Biochemist: Let's start with the two chains. The target is a DUF2147 domain-containing protein from Fusobacteriaceae, possibly just one domain of it. Target sequence: MKKYSIILFLVIVSQLFSKDPYVGYWEMPDGKVIIQIEKVNKEYVGYVRWLKDLTYPEGDPMEGIEQIDRKNPNSSLRKRKVMDLQVVGGLKLNKQGTSLVDGWIYDSWNGKKYYGSAKVIDDNTLSLKGSIDPWGVLGYSMKVKRVQLPK
The binder is a 71-residue minibinder. Starting design: QPFFPFSSMQFLVFYLITKLTEKGKKKLIKEFKKNGLLNPDGTLNIDEKNQPIILKIIDEVKKEDKEERKQ

Here is the predicted structure of the unmutated complex.
């Protein structure tokens, strides 16, 4: 077998297993939260994997206690921790393959769930959009940066 | 601190939009785009200078939508 035939085969196989540009660890603009985006079948989901402040700060009624989903409108869910909480879901590639659409983003700080979409800007930048409306008109986009988890 | 700093103006506009038919909502979005009121990400530009024209457009579409319901 020629040396270049093995190299070509490895290149072709690596292209079949190319990393998804949406998958990875993404830091929110304020630097306080890192979310891990994963692909499960055709759905993209996101989990909290790092919090700058693991516990509530001085002055909070729960000062020193690990953050929980305390603002959730469903009281049975309020004791779940913010660490490892699913905050993104339902996202799927649009027909053109140019963005993720039709998802949701959950903000545990205020207990509100928004319509979600996302678009890769470059290798290390994702635009994550949340909206009150399903058409994305009453929304806000934020740029999140690809990171590695801190030790 | 919340991920998204939504303003009271955005919630007011959402409430007003919910009163429209689906046809009315589509027309409203087209009017916003026609009037240069959408940001590049497709969101409504709610800067103070735009708020009067946003509300005017919503009112006009609401009137047309209400008249179409009567027919």
């Amino acid at each position: 077998m020629k040396k270049y035939s093995i190299i070509l085969f490895l290149v072709i196989v690596s292209q079949l297993f190319s990393k998804d540009p949406y998958v990875g660890y993404w830091e929110m603009p304020d630097g306080k939260v890192i979310i891990q985006i994963e692909k499960v079948n055709k759905e993209y989901v996101g989990y909290v994997r790092w919090l700058k402040d693991l516990t509530y700060p001085e002055g909070d009624p729960m000062e020193g206690i690990e953050q929980i989903d305390r603002k959730n409108p469903n009281s049975s869910l309020r004791k779940r921790k913010v660490m490892d909480l699913q905050v993104v879901g339902g996202l799927k590639l649009n027909k053109q393959g140019t963005s993720l659409v039709d998802g949701w983003i959950y903000d545990s700080w205020n207990g509100k769930k928004y319509y979600g979409s996302a678009k890769v800007i470059d290798d290390n930048t994702l635009s994550l959009k949340g909206s009150i409306d399903p058409w994305g008109v009453l929304g806000y986009s934020m740029k999140v940066k690809r990171v590695q988890l801190p030790k | 601190q919340p991920f998204f700093p939504f303003s009271s103006m955005q919630f007011l506009v959402f409430y007003l939009i919910t009163k429209l038919t689906e046809k009315g909502k589509k027309k409203l979005i087209k009017e916003f785009k026609k009037n240069g009121l959408l940001n590049p990400d497709g969101t409504l530009n709610i800067d103070e200078k735009n708020q009067p024209i946003i509300l005017k457009i919503i009112d006009e579409v609401k009137k047309e939508d209400k008249e179409e319901r009567k027919q």
How does it sit?

Structural biologist: In the model, the binder's N-terminal loop lays F3, F4 and F6 over target strand residues including I105, Y114, Y140 and M142. Binder helix 1 brings F11 and F14 to the target's I132 and L138, while K25 and I29 on helix 2 meet W135. A later binder loop adds polar contacts: D41 bonds to K129 and S141, and L44 pairs backbone to backbone with V137. Structures and verdicts alike are computed; no affinity has been measured, so whether any design really binds is unknown.

Biochemist: Take helix 1 first. I17 only grazes the target's W135 and L138. Does I17W improve binding to the target?

Structural biologist: Yes, by prediction, so W17 joins the incumbent. It now rests against W135 and V137, and Q10 gains a hydrogen bond to the backbone of G139, though K25 lets go of W135. A likely reason is that the large aromatic ring covers more of this greasy surface.

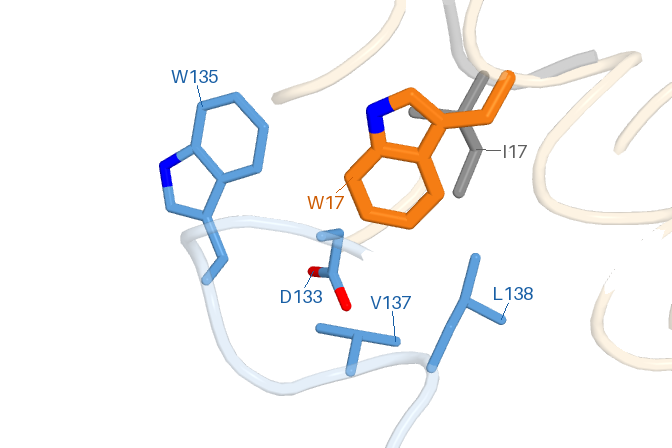
Close-up of I17W, old side chain gray and new one orange, with target residues D133, W135, V137 and L138 in blue. Each close-up shows one of several predicted models, with close polar atoms joined by dashes; the text follows the consensus of the predictions, so the two can differ.

Biochemist: Next is I29 on helix 2, which touches W135 and V137. What's the verdict on I29V?

Structural biologist: Neutral; predicted binding is unchanged, and the incumbent keeps I29. V29 holds V137 but gives up W135, which K25 takes up again. Valine is smaller but still greasy, which may be enough here.

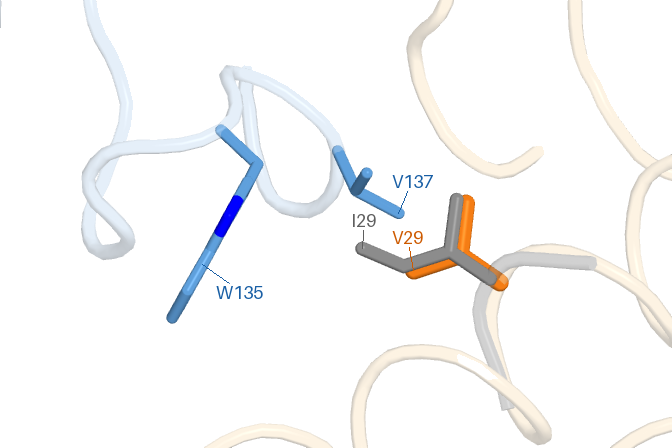
Close-up of I29V, with target residues W135 and V137.

Biochemist: Now the N-terminal loop. F4 nestles among I105, Y114, K129, G130, Y140 and M142. How is the thermodynamic favourability of binding affected by F4L?

Structural biologist: It is expected to be about unaffected, so F4 stays. L4 keeps all those neighbours except K129, and its backbone gains a hydrogen bond to D107. Leucine is also hydrophobic, so it probably suits the same pocket.

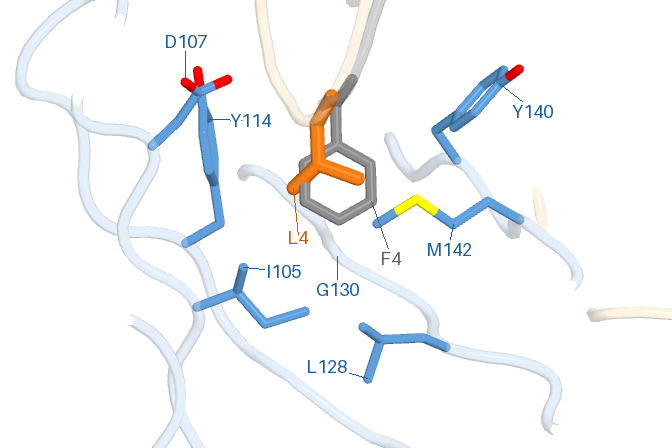
Close-up of F4L, with target residues I105, D107, Y114, L128, G130, Y140 and M142.

Biochemist: Suppose both changes go in together, at F4 with its six neighbours and I29 against W135 and V137. Would the F4L/I29V variant bind the target weaker than the incumbent, or stronger?

Structural biologist: Probably neither; the two are predicted to be roughly equal, and the incumbent stands. L4 keeps Y114, G130, Y140 and M142 and again bonds to D107 through its backbone. V29 keeps only V137, and F3 loses M28. Both replacements remain hydrophobic, which may be why the pair is tolerated.

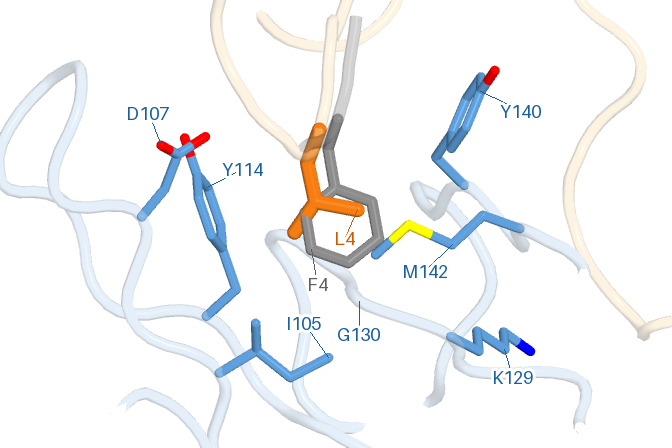
Close-up of F4L from the F4L/I29V design, with target residues I105, D107, Y114, K129, G130, Y140 and M142.

Biochemist: Another pairing joins I29V to E68A. I29 touches W135 and V137, while E68, on helix 3, has no steady contact with the target. How does the I29V/E68A variant compare with the incumbent in its affinity for the target?

Structural biologist: It matches the incumbent closely, by prediction, and isn't carried forward. V29 keeps V137 only, and A68 is as detached as E68 was. With position 68 away from the interface, losing its charge would be expected to matter little.

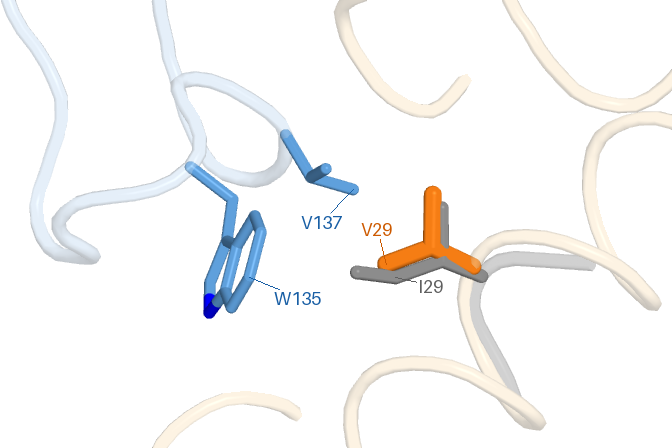
Close-up of I29V from the I29V/E68A design, with target residues W135 and V137.

Biochemist: Here is a triple: F14H, K25L and I46V. F14 sits against I132, D133 and L138; K25 and I46 have no steady target contact. Does F14H/K25L/I46V improve binding to the target?

Structural biologist: Yes, it's predicted to, and all three mutations enter the incumbent. H14 keeps I132 and L138, L25 now reaches W135, and W17 adds L138. V46 still touches nothing. A greasy leucine beside a tryptophan makes sense, but the three arrived together, so the gain can't be assigned to any one.

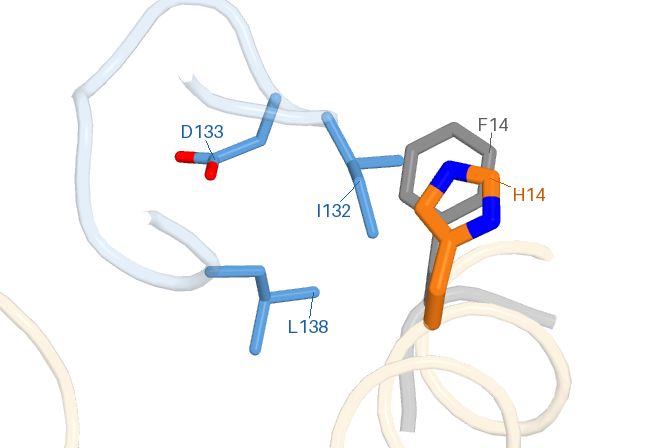
Close-up of F14H from the F14H/K25L/I46V design, with target residues I132, D133 and L138.

Biochemist: Further along helix 2, K33 has no steady contact. What's the verdict on K33R?

Structural biologist: Neutral, with predicted binding about the same, so K33 remains. R33 finds no steady partner either, though F3 loses V87. The swap preserves positive charge at a spot that isn't engaged, which fits the flat result.

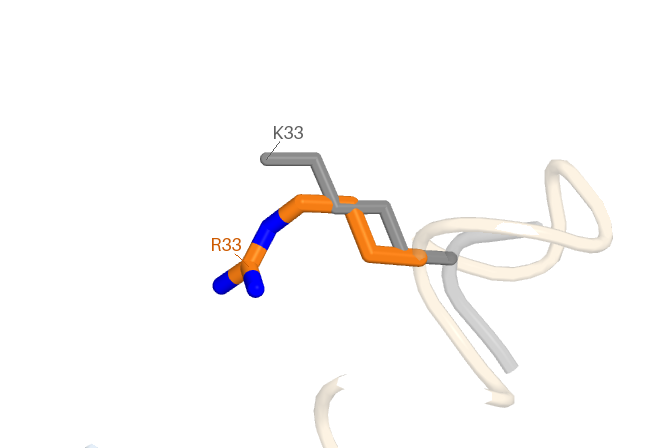
Close-up of K33R, with no target residue close enough to be drawn.

Biochemist: Let's revisit two positions at once, with F4L/W17V. F4 has its usual six neighbours, and W17 now covers D133, W135, V137 and L138. How is the thermodynamic favourability of binding affected?

Structural biologist: It goes up, according to the prediction, and L4 and V17 both join the incumbent. L4 touches Y114, G130 and M142 and bonds to D107 through its backbone. V17 merely grazes I132 and L138. Elsewhere, H14 gains a hydrogen bond to the backbone of L138, K26 reaches W135 and F32 reaches L138, while F6 and F11 leave I132 and V13 leaves L138. Less bulk at 17 may let helix 2 residues settle closer, but the contacts don't prove it, and F4L came along too.

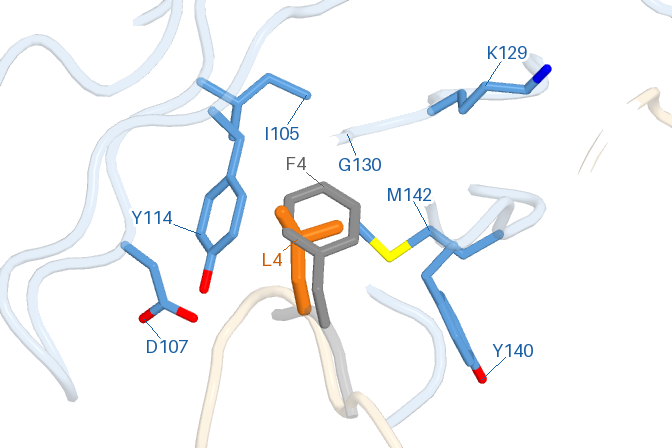
Close-up of F4L from the F4L/W17V design, with target residues I105, D107, Y114, K129, G130, Y140 and M142.

Biochemist: Now L4M/F6V/D41F. L4 has the contacts you just gave, F6 lies against Y114, G139 and Y140, and D41 bonds to K129 through its backbone and also to S141. Would this variant bind the target weaker than the incumbent, or stronger?

Structural biologist: Much weaker, most likely, so it is dropped. M4 is well placed, touching I105, Y114, Y140 and M142 with the D107 bond intact. V6, however, only skims Y114 and Y140, and F41 keeps the K129 bond but not the one to S141. Losing an aromatic ring and a polar partner could both hurt; the triple can't separate them.

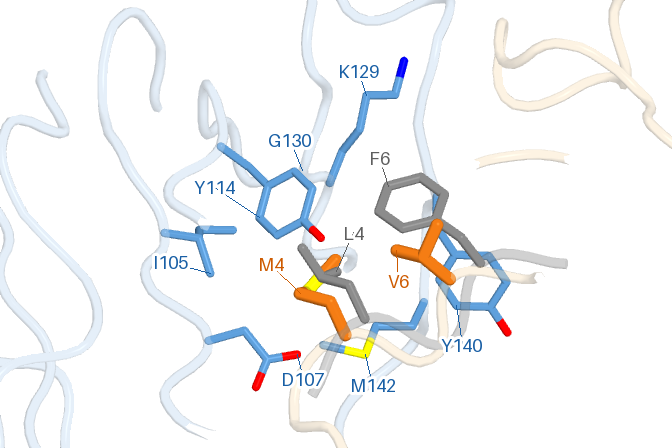
Close-up of L4M and F6V from the L4M/F6V/D41F design, with target residues I105, D107, Y114, K129, G130, Y140 and M142.

Biochemist: And V17Q/I29T/L38I? V17 grazes I132 and L138, I29 sits on D133, W135 and V137, and L38 has slight contact with V137. How does that variant compare with the incumbent in its affinity for the target?

Structural biologist: It falls far short in the prediction, and the incumbent stays. T29 has no steady contact at all, Q17 and I38 make only slight ones, and H14, K26 and F32 lose their links to L138 and W135. Polar side chains on a hydrophobic face are a plausible cause, though the blame is shared among three mutations.

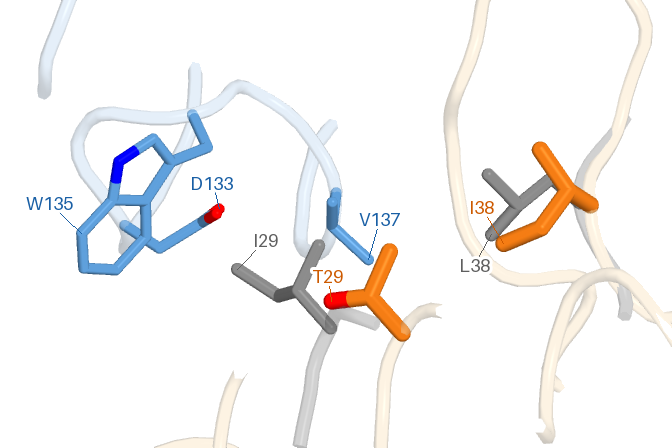
Close-up of I29T and L38I from the V17Q/I29T/L38I design, with target residues D133, W135 and V137.

Biochemist: F6 on its own, then, from its place against Y114, G139 and Y140. Does F6N improve binding to the target?

Structural biologist: No, it's predicted to make binding far worse, so F6 stays. N6 retains only Y140, and the neighbouring F3 loses D107, including its backbone hydrogen bond. Asparagine is smaller and polar, a poor substitute for an aromatic ring between two tyrosines.

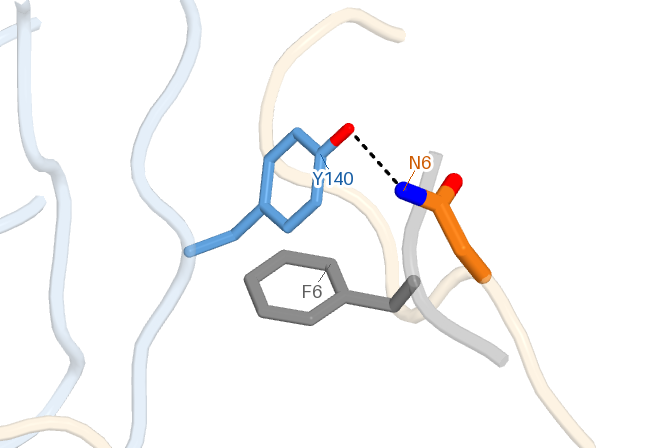
Close-up of F6N, the old binder laid onto the new pose, with target residue Y140.

Biochemist: K26 on helix 2 leans on W135. What's the verdict on K26L?

Structural biologist: Neutral; the computed ranking hardly moves, and K26 is retained. L26 leans on W135 just as the lysine did. Lysine's long carbon chain can cover a tryptophan much as leucine does, so the charge seems to matter little here.

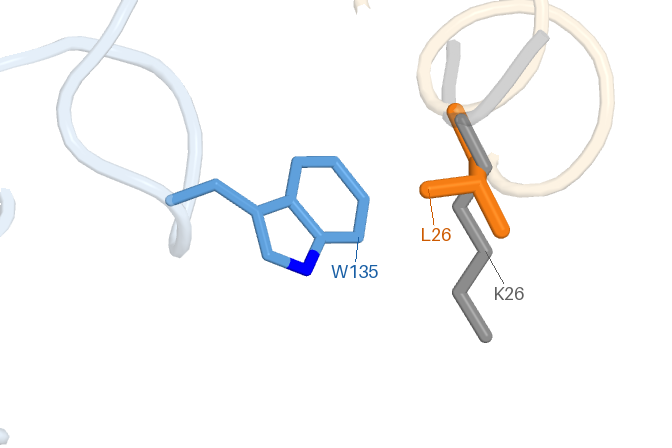
Close-up of K26L, with target residue W135.

Biochemist: Back to F6, with a gentler change that keeps the ring. How is the thermodynamic favourability of binding affected by F6Y?

Structural biologist: It goes down, by prediction, and the incumbent is unchanged. Y6 keeps Y114, G139 and Y140 and even gains a hydrogen bond to the backbone of G130. The contacts don't explain the loss; one possibility is a cost in burying the extra hydroxyl.

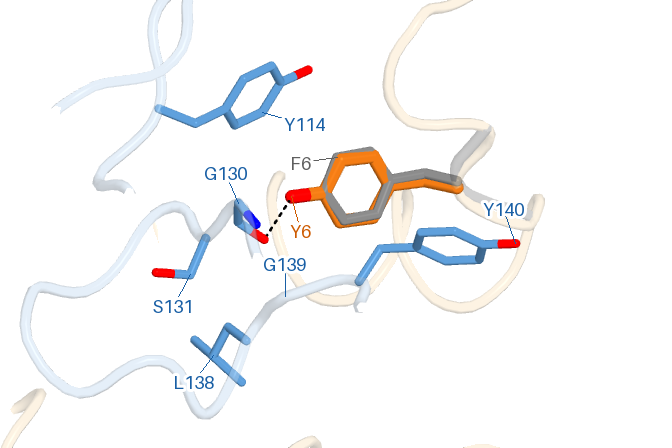
Close-up of F6Y, with target residues Y114, G130, S131, L138, G139 and Y140.

Biochemist: Try L4F/H14F/K33R. L4 touches Y114, G130 and M142 and bonds to D107, H14 touches I132 and bonds to the backbone of L138, and K33 is unengaged. Would this variant bind the target weaker than the incumbent, or stronger?

Structural biologist: Probably neither; they're predicted to be roughly equal, and none of the three is kept. F4 recovers I105, K129 and Y140 but gives up the D107 bond. F14 touches I132 and L138 without the hydrogen bond, and R33 just reaches V137. Added aromatic contact may offset the lost polar ones.

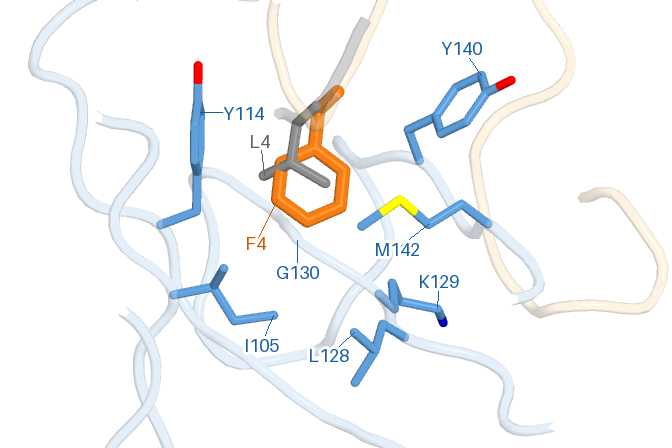
Close-up of L4F from the L4F/H14F/K33R design, with target residues I105, Y114, L128, K129, G130, Y140 and M142.

Biochemist: What about F6Y/K26L/G42L? F6 and K26 have the contacts we've covered, and G42 skims K129, G136 and V137. How does this variant compare with the incumbent in its affinity for the target?

Structural biologist: It falls far short, by prediction, and is set aside. Y6 again gains the bond to G130's backbone, L26 stays on W135, and L42 skims the same three residues as the glycine. K26L alone is neutral and F6Y alone is worse, so G42L, or the combination, may add to the damage. The contacts don't show how.

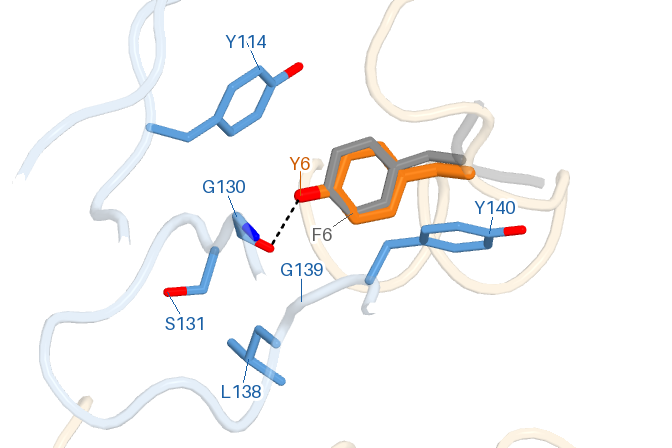
Close-up of F6Y from the F6Y/K26L/G42L design, with target residues Y114, G130, S131, L138, G139 and Y140.

Biochemist: Q10 on helix 1 has that side-chain hydrogen bond to the backbone of G139. Does Q10A improve binding to the target?

Structural biologist: No, the prediction is far worse binding, and Q10 stays. A10 can't make the bond and only brushes I132. H14's bond to L138 and F32's contact with L138 go as well. Alanine has no polar group to replace the glutamine's, which probably starts the trouble.

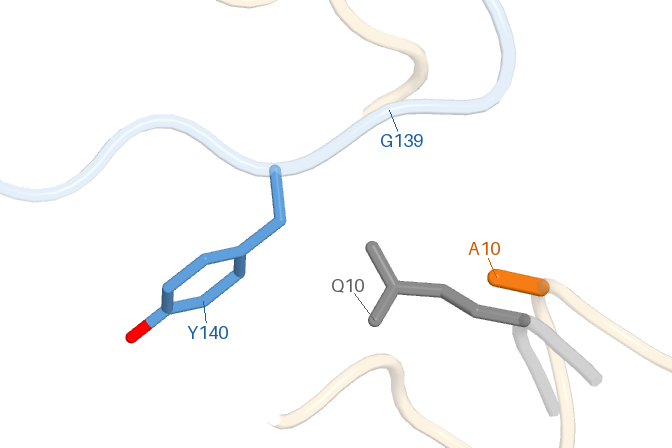
Close-up of Q10A, with target residues G139 and Y140.

Biochemist: Then K26N/D41G/L44V. K26 leans on W135, D41 bonds to K129 and S141, and L44 touches L138 while pairing with V137 through the backbone. What's the verdict?

Structural biologist: Unfavourable, with far weaker predicted binding, so the incumbent holds. N26 still meets W135, G41 keeps only its backbone bond to K129, and V44 keeps the V137 pairing but loses L138. H14's bond to L138 also goes. Glycine has no side chain to reach S141, and valine is shorter than leucine; either could contribute.

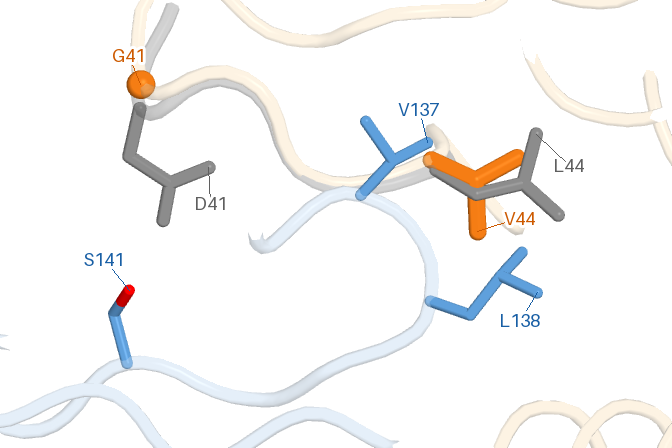
Close-up of L44V and D41G from the K26N/D41G/L44V design, with target residues V137, L138 and S141.

Biochemist: Consider P5K/K19S/I29V. P5 touches Y140, K19 nothing steady, and I29 touches D133, W135 and V137. How is the thermodynamic favourability of binding affected?

Structural biologist: It's predicted to be essentially unaffected, and the incumbent keeps all three original residues. K5 stays on Y140 and forms a salt bridge with D30, S19 remains free, and V29 keeps W135 and V137. H14 loses its bond to L138. The new charge pairing may simply balance what is lost.

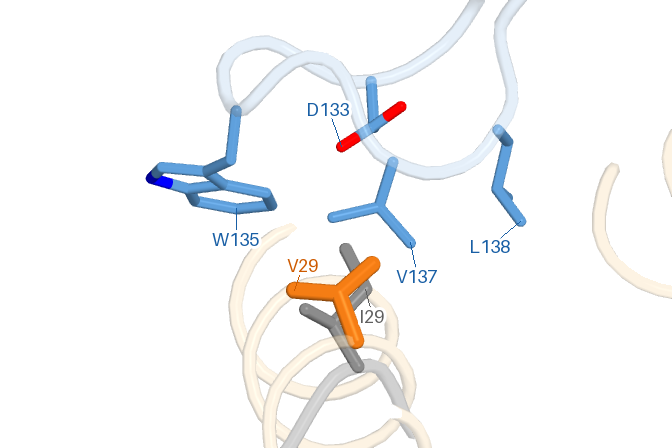
Close-up of I29V from the P5K/K19S/I29V design, with target residues D133, W135, V137 and L138.

Biochemist: And L4E/F11L? L4 has Y114, G130, M142 and the backbone bond to D107; F11 only grazes Y114. Would this variant bind the target weaker than the incumbent, or stronger?

Structural biologist: Weaker, most likely, so it isn't adopted. Neither E4 nor L11 has a steady contact, and F3 loses both its contact with D107 and its backbone bond there. A negative charge suits neither the hydrophobic pocket nor the nearby aspartate, though F11L may share the blame.

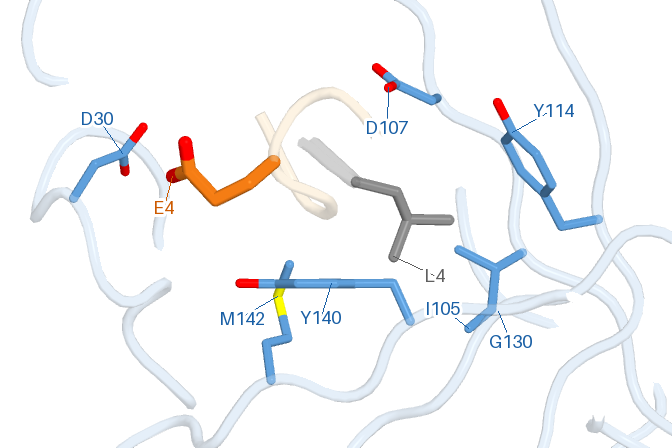
Close-up of L4E from the L4E/F11L design, with target residues D30, I105, D107, Y114, G130, Y140 and M142.

Biochemist: So which design stands at the end?

Structural biologist: The one carrying F4L, F14H, I17V, K25L and I46V relative to the start. It is predicted to bind far better than the starting design, and its modelled interface is confident.
Final design: QPFLPFSSMQFLVHYLVTKLTEKGLKKLIKEFKKNGLLNPDGTLNVDEKNQPIILKIIDEVKKEDKEERKQ

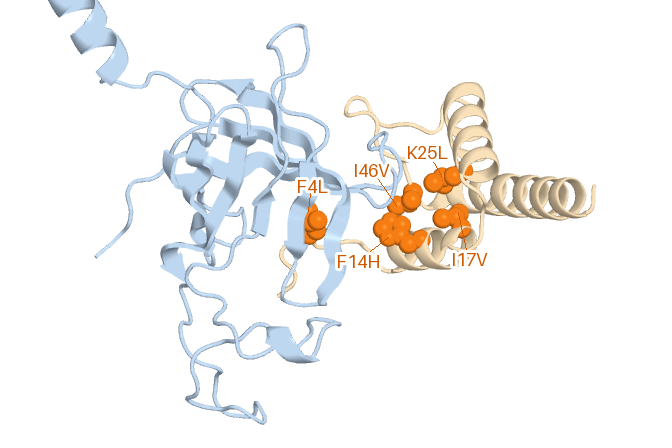
The whole final complex, target pale blue and binder pale orange, with the side chains that differ from the start as orange spheres.

Biochemist: What does this target want from a binder, then?

Structural biologist: The predictions favor a hydrophobic N-terminal loop. Position 6 is the most demanding: phenylalanine beats both asparagine and tyrosine there, beside Y114 and Y140. Position 4 accepts phenylalanine or leucine, while glutamate looks unwise, if not proven so alone.

Biochemist: And the helices?

Structural biologist: Keep Q10 for its bond to G139's backbone. Around W135 and V137, position 29 takes isoleucine or valine, with threonine suspect, and position 26 takes lysine or leucine. Leucine at 25 fits W135, but its own share of the gain is unknown. Position 17 is less clear: tryptophan improves on isoleucine, yet valine does well once F4L joins it. H14's bond to L138 looks dispensable, since two designs without it hold level.

Biochemist: And the later loop?

Structural biologist: Keep D41 for S141, L44 for L138 and G42 as it is, but hold those lessons loosely, because each was changed only in company. Above all, avoid placing polar or shortened side chains where the target offers aromatic and greasy surface, and don't assume an extra hydrogen bond helps, as F6Y shows.